Designing a nanobody against a DjlA N-terminal domain protein

The surface this nanobody covers is made of helices and the loops beside them. The helices present leucines and phenylalanines among charged side chains, one loop is rich in acidic residues, and a lysine lies near the end of the chain. The target is a co-chaperone DjlA N-terminal domain-containing protein from Chitinophagaceae.

Target sequence: MMYNTYIDTADKAVCHLFLHCCFRDGNFSEAEIDSVSAKFVTLGLQKDLNFKDELVHYRSYKDTIADERQYIQDLISQINPTSELAVYSYCLELGLSDEALEFGEEELLKTIGTVLKIDATEQEIARKIFLQRQLVAANKFF

Starting nanobody: QVQLVESGGGLVQAGGSLRLSCAASGSLLWAIAMGWYRQAPGKQRELVAAIILEETTKYADSVKGRFTLSRDNAKNTVYLQMNSLKPEDTAVYYCNVQFRREYWGQGTQVTVSS

Backbone model:
Amino acid sequence: MMYNTYIDTADKAVCHLFLHCCFRDGNFSEAEIDSVSAKFVTLGLQKDLNFKDELVHYRSYKDTIADERQYIQDLISQINPTSELAVYSYCLELGLSDEALEFGEEELLKTIGTVLKIDATEQEIARKIFLQRQLVAANKFF
Amino acid sequence: QVQLVESGGGLVQAGGSLRLSCAASGSLLWAIAMGWYRQAPGKQRELVAAIILEETTKYADSVKGRFTLSRDNAKNTVYLQMNSLKPEDTAVYYCNVQFRREYWGQGTQVTVSS
């Protein structure tokens, strides 16, 4: 696949997984770009990567992804995470930004969880923790 | 963009029952809160019932024991079962779902005659 030629490090694979969580179905919003960029910095990826270059790269191949499950498998294999739940939790936060209400985003998160071999109970716990943190951030009931 | 479609309102005699439905165009599994508000003529909109996270349900004191909020995640629908209706329950009822942003339905009229 064309992305295999470009994504040859764990740091690139993390970056492109995060971009895919946000950008999969359309244009990035400024908020989504900021969110991915913030996580990019938090993980120290800017030490070896340029975020703009990776974004251009992702855009160059995203419409050529024929098998999304295989794409996710290839990225996660390259990442070789020490904590699968941490990767899943970052993907949750990115996929559920402003309008993370669509069924396509739900299916992507299921695919990521399956490839990471996170069982349904652990995925449910991650979802509940995420929702509780969003309730606090929303300030609706505090 | 999430859309909320309400149904089930109408005219009912005091003591009667109605079931309001609110169908969402997105997955309610990722909603932090969902429920119903109502607004009677000349009054402010007030909370009637809300499910907060999957465990916590809150009711206005005036409807406790008479109204039941429930949901069906497979159908992306939230329900308000209204029993023992009183004339003071007469209002426009609005569906409300909170994801990161808050969404509202257009409202459905409930009229309880004495």

All structures and binding outcomes here are computational estimates, and none has been measured. Mutated residues always belong to the nanobody, whose binding loops are CDR1, CDR2 and CDR3. Each variant is made from the best design so far and compared with it.

1. What happens if Leu53 goes to Trp and Glu55 to Asp in CDR2, with Phe99 to Ile in CDR3? Prediction: computed binding goes down sharply. Leu53 rests against the target's Leu131, Gln132 and Leu135, while Glu55 only grazes Lys128 and Phe99 has no steady partner. The variant cannot be placed reliably, so crowding by the larger tryptophan is only a possible cause.

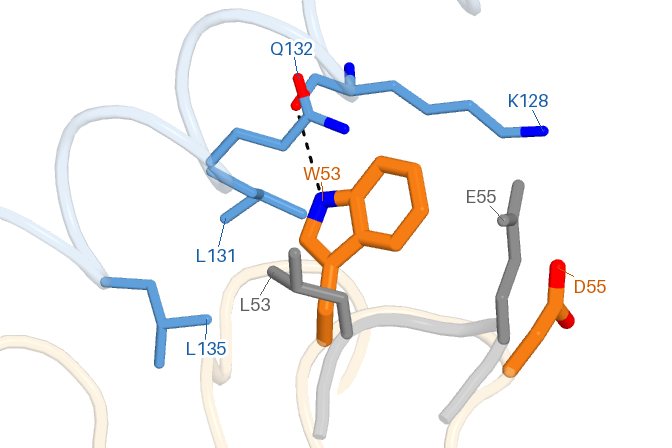
Leu53 to Trp and Glu55 to Asp, with old side chains gray, new ones orange, and target Lys128, Leu131, Gln132 and Leu135 blue. Throughout, dashed lines are the polar contacts of just the one model drawn; the text goes by what most predictions agree on, which may be fewer bonds.

2. What about Ile52 to Tyr and Glu54 to Gly, both in CDR2? Prediction: the pair is predicted to impair binding. Ile52 touches target Leu135, and Glu54 forms a salt bridge with target Arg127, despite lying near the acidic Glu124. Neither replacement keeps a lasting contact, and either loss could matter.

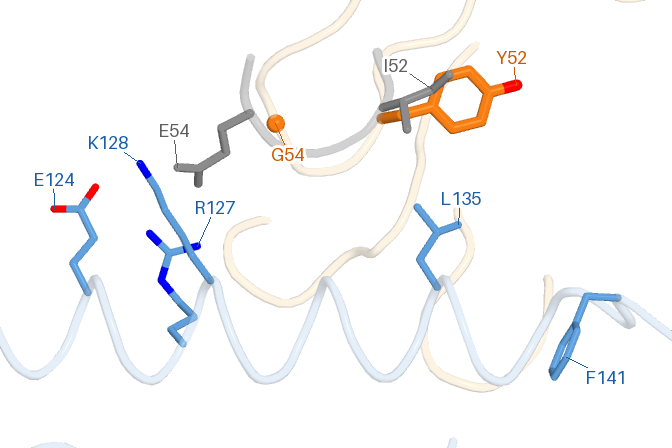
Ile52 to Tyr and Glu54 to Gly, with target Glu124, Arg127 and Leu135.

3. How does the design respond to Glu55 to Thr in CDR2 and Glu102 to Asp in CDR3? Prediction: predicted binding is essentially unchanged, and the starting design is kept. A faint contact with target Lys128 disappears, and the shorter Asp102 gives up the salt bridge to target Lys140. Neither interaction seems essential in this setting.

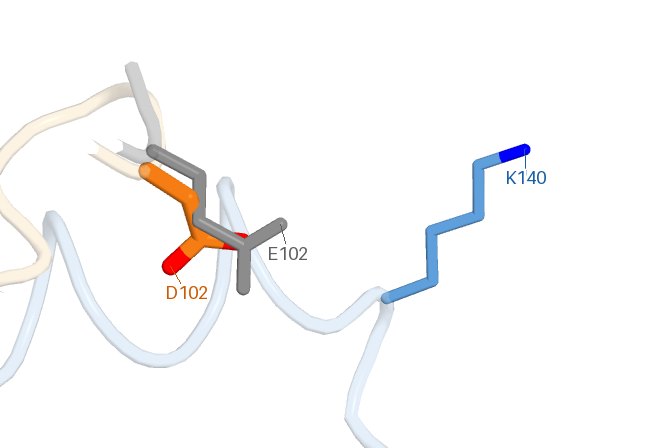
Glu102 to Asp, with target Lys140.

4. Suppose we change Ser27 to Arg and Ala33 to Pro in CDR1, and Arg100 to His in CDR3? Prediction: this variant is far less likely to bind, by the model. Ser27 hydrogen-bonds to the target's Glu106 and Leu101 backbone, and Arg100 to its Gln134 and Ser97 backbone. Ala33 has no steady partner, though proline could distort its loop. No dependable complex emerges to separate these effects.

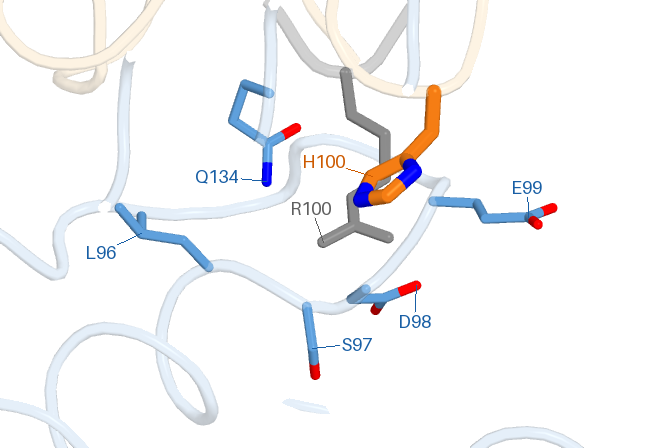
Arg100 to His, with target Leu96, Ser97, Asp98 and Gln134.

5. What follows from Ser27 to Asp with Phe99 to Ile? Prediction: computed binding goes down. Asp27 still meets target Phe103, but it loses serine's hydrogen bonds and puts a negative charge beside Glu106. Ile99 gains a contact with target Leu101. Repulsion in place of a hydrogen bond is a plausible cause, although the two mutations are not tested apart.

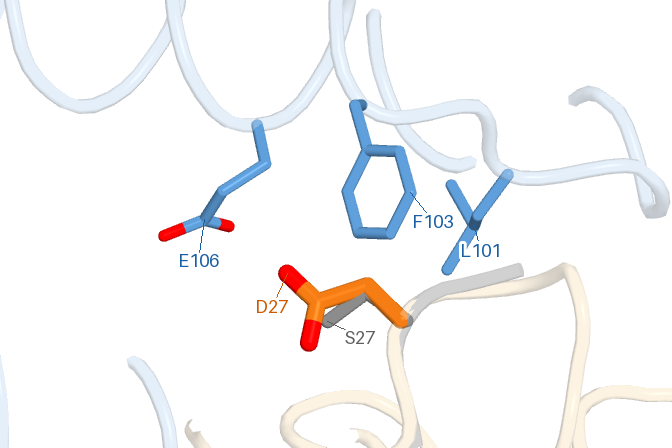
Ser27 to Asp, with target Leu101, Phe103 and Glu106.

6. What do Leu29 to Arg and Ala31 to Tyr do in CDR1? Prediction: they are predicted to improve binding, and both are carried forward. Leu29 offers only a hydrogen bond from its backbone to target Arg127. Arg29 keeps that bond and adds salt bridges to target Glu106 and Glu124, which probably outweigh its closeness to the positive Arg127. Tyr31 only brushes the target, while the nanobody's Phe99 now settles against target Leu96 and Phe130.

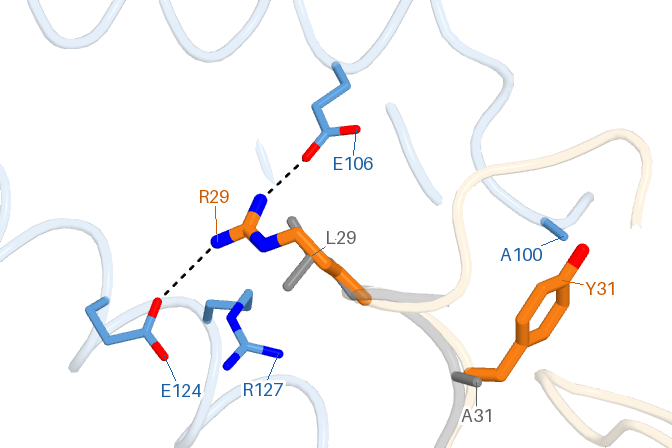
Leu29 to Arg and Ala31 to Tyr, with target Ala100, Glu106, Glu124 and Arg127.

7. How about Ser27 to Gly together with Arg100 to Lys? Prediction: the pair is predicted to be severely damaging. Glycine loses the hydrogen bonds to target Leu101 and Glu106. Lysine keeps the positive charge and a bond to the target's Leu96 backbone, but not those to Ser97 and Gln134. Arginine's branched tip can serve several acceptors at once, so charge alone may not replace it.

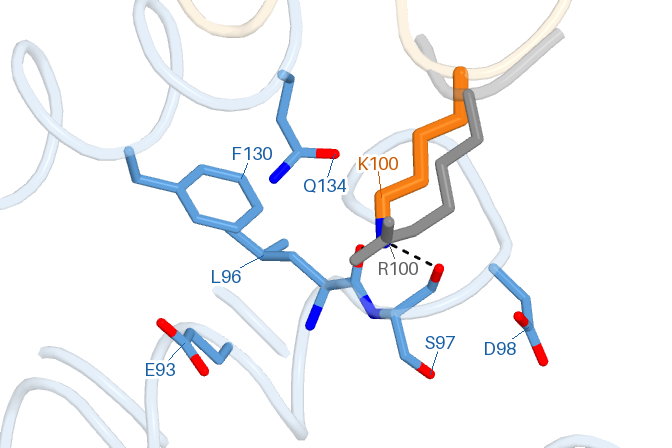
Arg100 to Lys, with target Leu96, Ser97, Asp98 and Gln134.

8. Where do Ser27 to Glu and Phe99 to Tyr take the design? Prediction: predicted binding is reduced. Tyr99 adds a hydrogen bond to the target's Leu96 backbone, and Glu27 pairs with target Lys110. However, Glu27 also sits near target Glu106 and Glu107, and the nanobody's Arg29 loses its salt bridges. The new contacts may cost more than they bring.

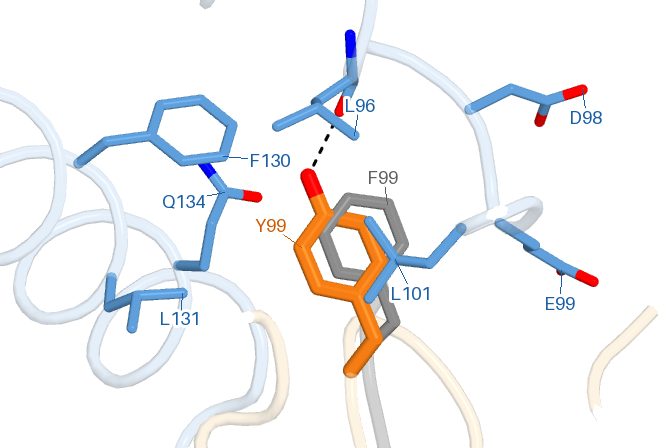
Phe99 to Tyr, with target Leu96, Glu99, Leu101 and Phe130.

9. What is the effect of Arg29 to Ser, with Thr57 to Ile in CDR2? Prediction: the variant is less likely to bind, by the model. Ser29 retains the backbone hydrogen bond to target Arg127 but cannot form the salt bridges to Glu106 and Glu124. Position 57 has no lasting target contact in either form, which points to the lost arginine as the likelier cause.

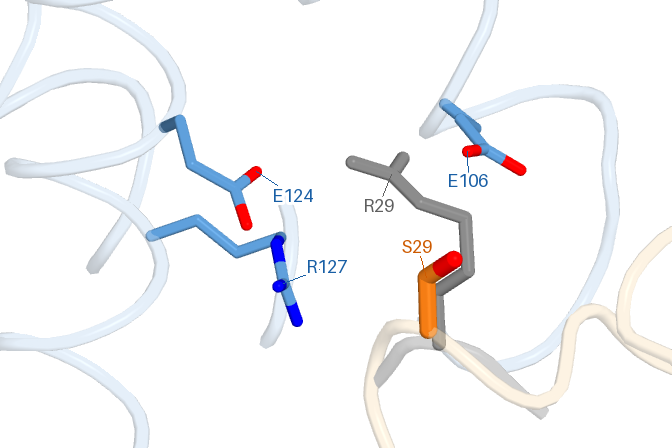
Arg29 to Ser, with target Glu106, Glu124 and Arg127.

10. And if we try Ala33 to Met with Glu55 to Asp? Prediction: computed binding goes up, making this the best design so far. Neither new side chain holds a contact with the target, so their own contacts do not explain the gain. Elsewhere, the nanobody's Trp30 reaches target Leu109, and Phe99 and Arg100 lean against target Gln134, while Arg101 loses its salt bridge to target Glu99. The loops may be seated a little differently.

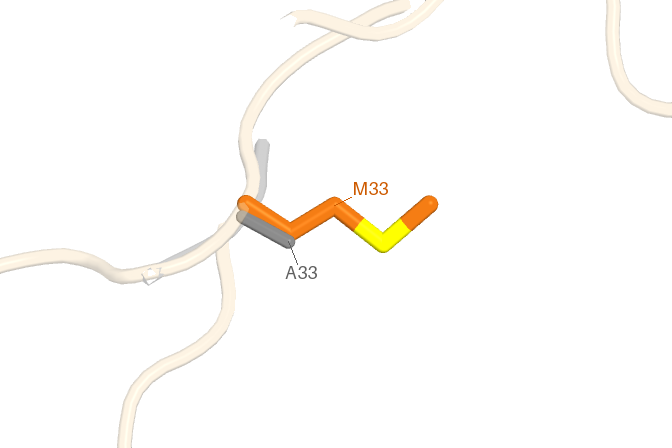
Ala33 to Met, with no target residue near enough to be drawn.

11. What comes of Ser27 to Val and Ile52 to Val? Prediction: predicted binding is greatly reduced. Valine lacks the hydroxyl that Ser27 offers to target Glu106, and at position 52 it shortens a side chain that touches target Leu135. These are chemical expectations only, since the model finds no convincing placement for the variant.

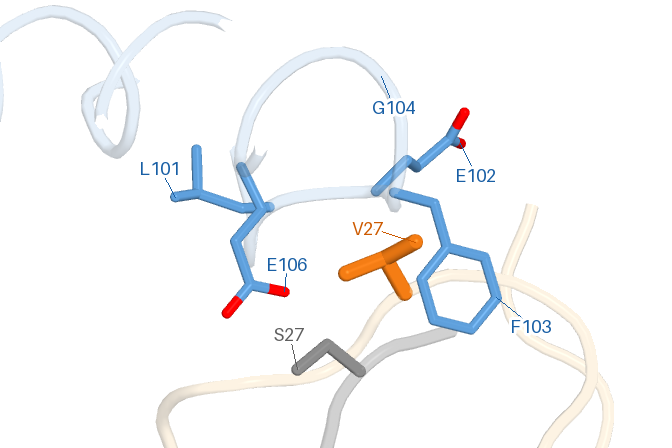
Ser27 to Val, overlaid on the earlier design's pose, with target Leu101, Phe103 and Glu106.

12. How does CDR1 take Arg29 to Tyr and Trp30 to Tyr? Prediction: the mutations are predicted to impair binding severely. Tyr29 stays against target Arg127 but forms no salt bridges. Trp30 lies among the target's Leu92, Leu96, Ala100, Leu101 and Leu109 and hydrogen-bonds to Glu106. The smaller Tyr30 loses that bond along with Leu92, Ala100 and Leu109, suggesting that both charge pairing and hydrophobic filling suffer.

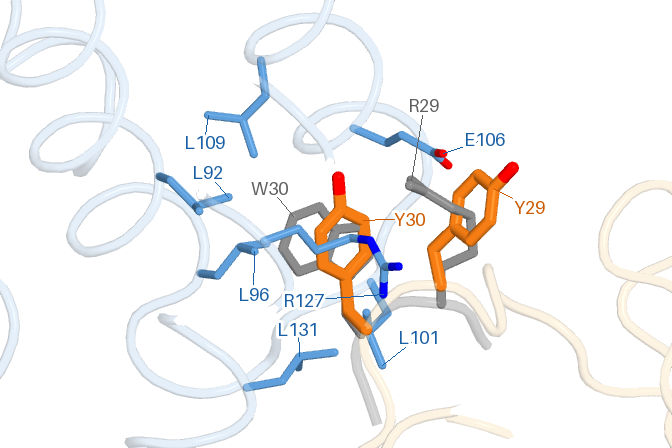
Arg29 to Tyr and Trp30 to Tyr, with target Leu92, Leu96, Glu106, Leu109 and Arg127.

13. What should we expect from Arg29 to Ser, Tyr31 to Arg and Leu53 to Phe? Prediction: computed binding drops steeply. Before mutation, Arg29 bridges the target's glutamates, Tyr31 touches its Ala100, and Leu53 fits against its Leu131, Gln132 and Leu135. Serine removes the charge and phenylalanine may fit poorly, but without a trustworthy structure the blame cannot be divided.

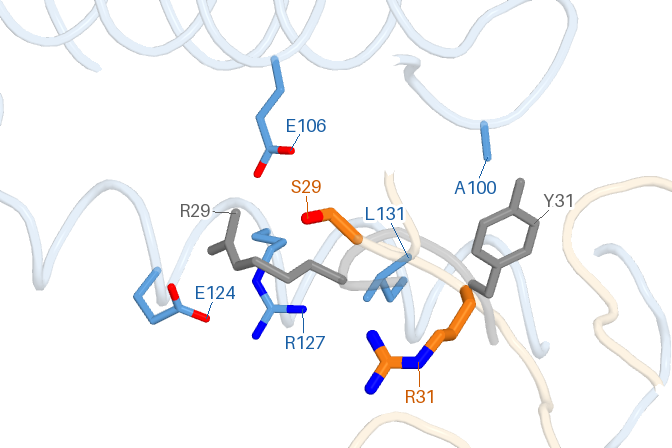
Arg29 to Ser and Tyr31 to Arg, overlaid on the earlier design's pose, with target Ala100, Glu106, Glu124 and Arg127.

14. What happens with Ser27 to Tyr, Phe99 to Met and Arg100 to Tyr? Prediction: by the model, this variant is much less likely to bind. Ser27 bonds to target Glu106, Phe99 sits among target residues including Leu96 and Phe130, and Arg100 bonds to the target's backbone and Gln134. All these sites change at once, and the new arrangement is too uncertain to interpret.

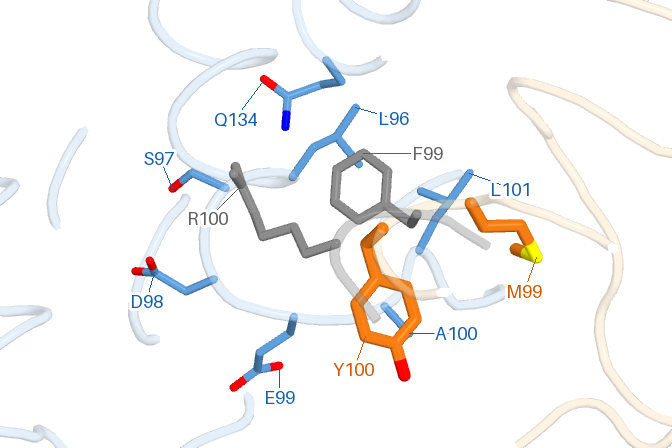
Phe99 to Met and Arg100 to Tyr, with target Leu96, Ser97, Glu99 and Gln134.

15. How do Gly26 to His in CDR1, Arg29 to Tyr and Arg100 to Trp fare together? Prediction: they are predicted to be highly damaging. His26 merely skims the target around Phe103. Tyr29 trades salt bridges for a hydrogen bond to target Glu124. Trp100 spreads along the target's acidic loop but loses the hydrogen bonds to Ser97 and Gln134, and the nanobody's Ser27 lets go of target Glu106. Aromatic bulk seems a poor substitute for these polar links.

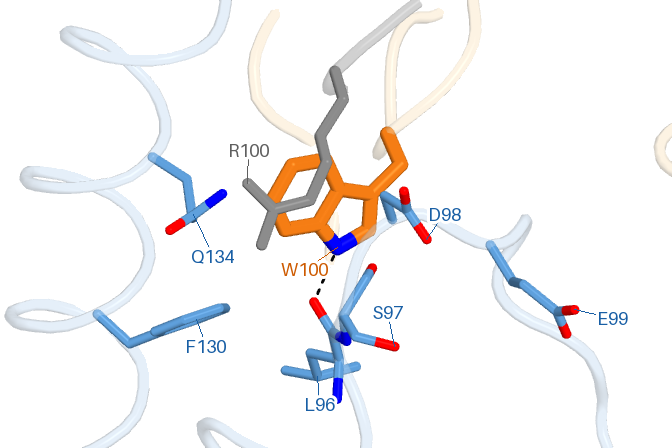
Arg100 to Trp, with target Leu96, Ser97, Asp98, Glu99 and Gln134.

16. What if Ser27 to Val is paired with Tyr31 to Val? Prediction: predicted binding is strongly reduced. Val27 touches target Phe103 and Glu106 and makes a backbone bond with Leu101, but the hydrogen bond to Glu106 is gone. Position 31 shifts from target Ala100 to Leu101. The nanobody's Phe99 also leaves Ala100, and its framework Asn76 leaves Phe103, so the damage may be spread across several sites.

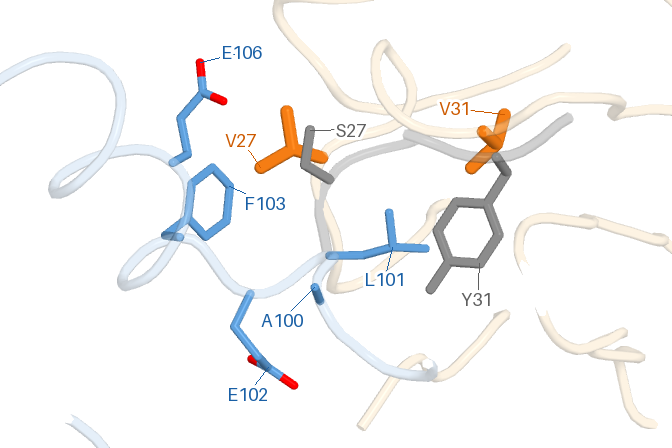
Ser27 to Val and Tyr31 to Val, with target Ala100, Leu101, Phe103 and Glu106.

17. Which way does the design move with Glu54 to Lys and Phe99 to Tyr? Prediction: computed binding goes far down. Glu54 pairs with target Arg127, which lysine would be expected to repel, even if it suits the nearby Glu124. Tyrosine adds a hydroxyl to a ring lying against target Leu96 and Phe130. The model gives no reliable complex in which to check either idea.

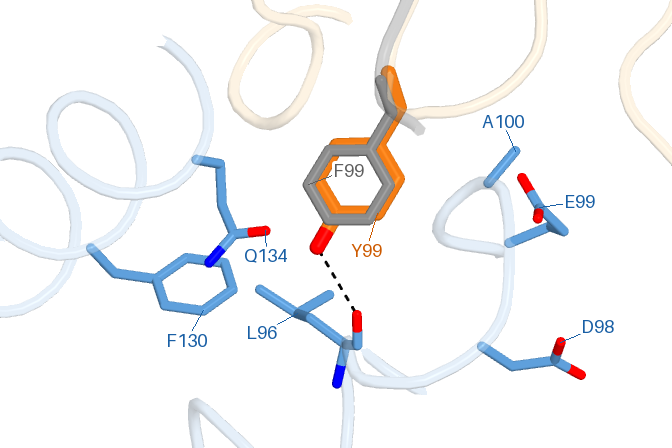
Phe99 to Tyr, with target Leu96, Ala100, Phe130 and Gln134.

18. What do Gln98 to Tyr, Arg101 to His and Glu102 to Asp do in CDR3? Prediction: together they are predicted to be advantageous, and all are kept. Tyr98 lies against target Ala138 and Lys140, which glutamine hardly reaches. Asp102 forms a salt bridge with Lys140, which it does not do in variant 3, so its surroundings seem to matter. Position 101 has no steady partner before or after. The nanobody's Phe99 gains target Leu131, while Arg100 releases target Gln134. A closer fit around Lys140 plausibly explains the gain.

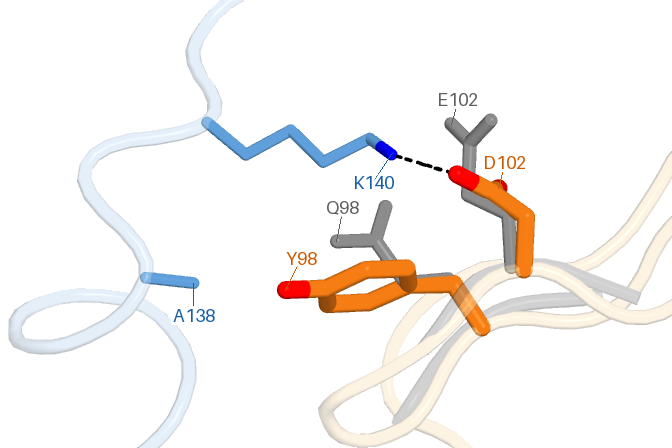
Gln98 to Tyr and Glu102 to Asp, with target Ala138 and Lys140.

Variant 18 is the best design overall, with a confidently modelled interface and predicted binding far better than at the start. It carries Leu29 to Arg, Ala31 to Tyr, Ala33 to Met, Glu55 to Asp, Gln98 to Tyr, Arg101 to His and Glu102 to Asp.

Final nanobody: QVQLVESGGGLVQAGGSLRLSCAASGSLRWYIMMGWYRQAPGKQRELVAAIILEDTTKYADSVKGRFTLSRDNAKNTVYLQMNSLKPEDTAVYYCNVYFRHDYWGQGTQVTVSS

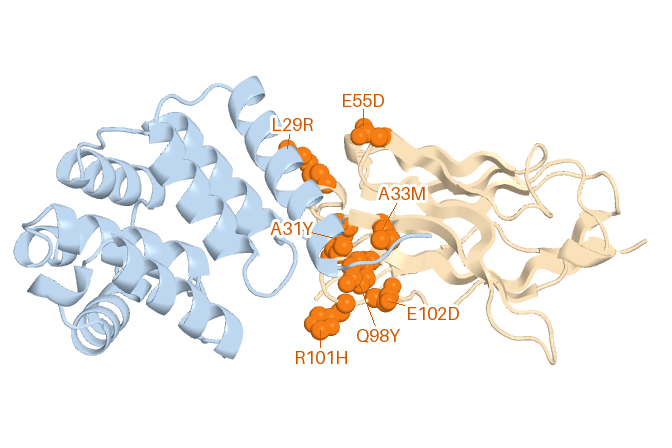
The final complex, with the target pale blue, the nanobody pale orange and the side chains that differ from the start as orange spheres.

So what does this target want from a binder? Because mutations always come in groups, the answer for each position is an inference. In CDR1, the predictions favor a small hydrogen-bond donor at 27 for target Glu106, arginine at 29 to bridge Glu106 and Glu124, and tryptophan at 30 among the target's leucines. Along the target helix bearing Leu131 and Leu135, they favor keeping the nanobody's aliphatic Ile32, Ile52 and Leu53, with an acid at 54 facing target Arg127.

In CDR3, they favor phenylalanine at 99 against target Leu96 and Phe130, and arginine at 100 to bond with the target's backbone. The nanobody's Tyr98 and Asp102, joined in the final model by Met33, gather around target Lys140. The predictions argue against acidic, hydrophobic or bulky residues at 27, removing the charge at 29, shrinking Trp30, placing aromatics at 52 or 53, and replacing Glu54, Phe99 or Arg100.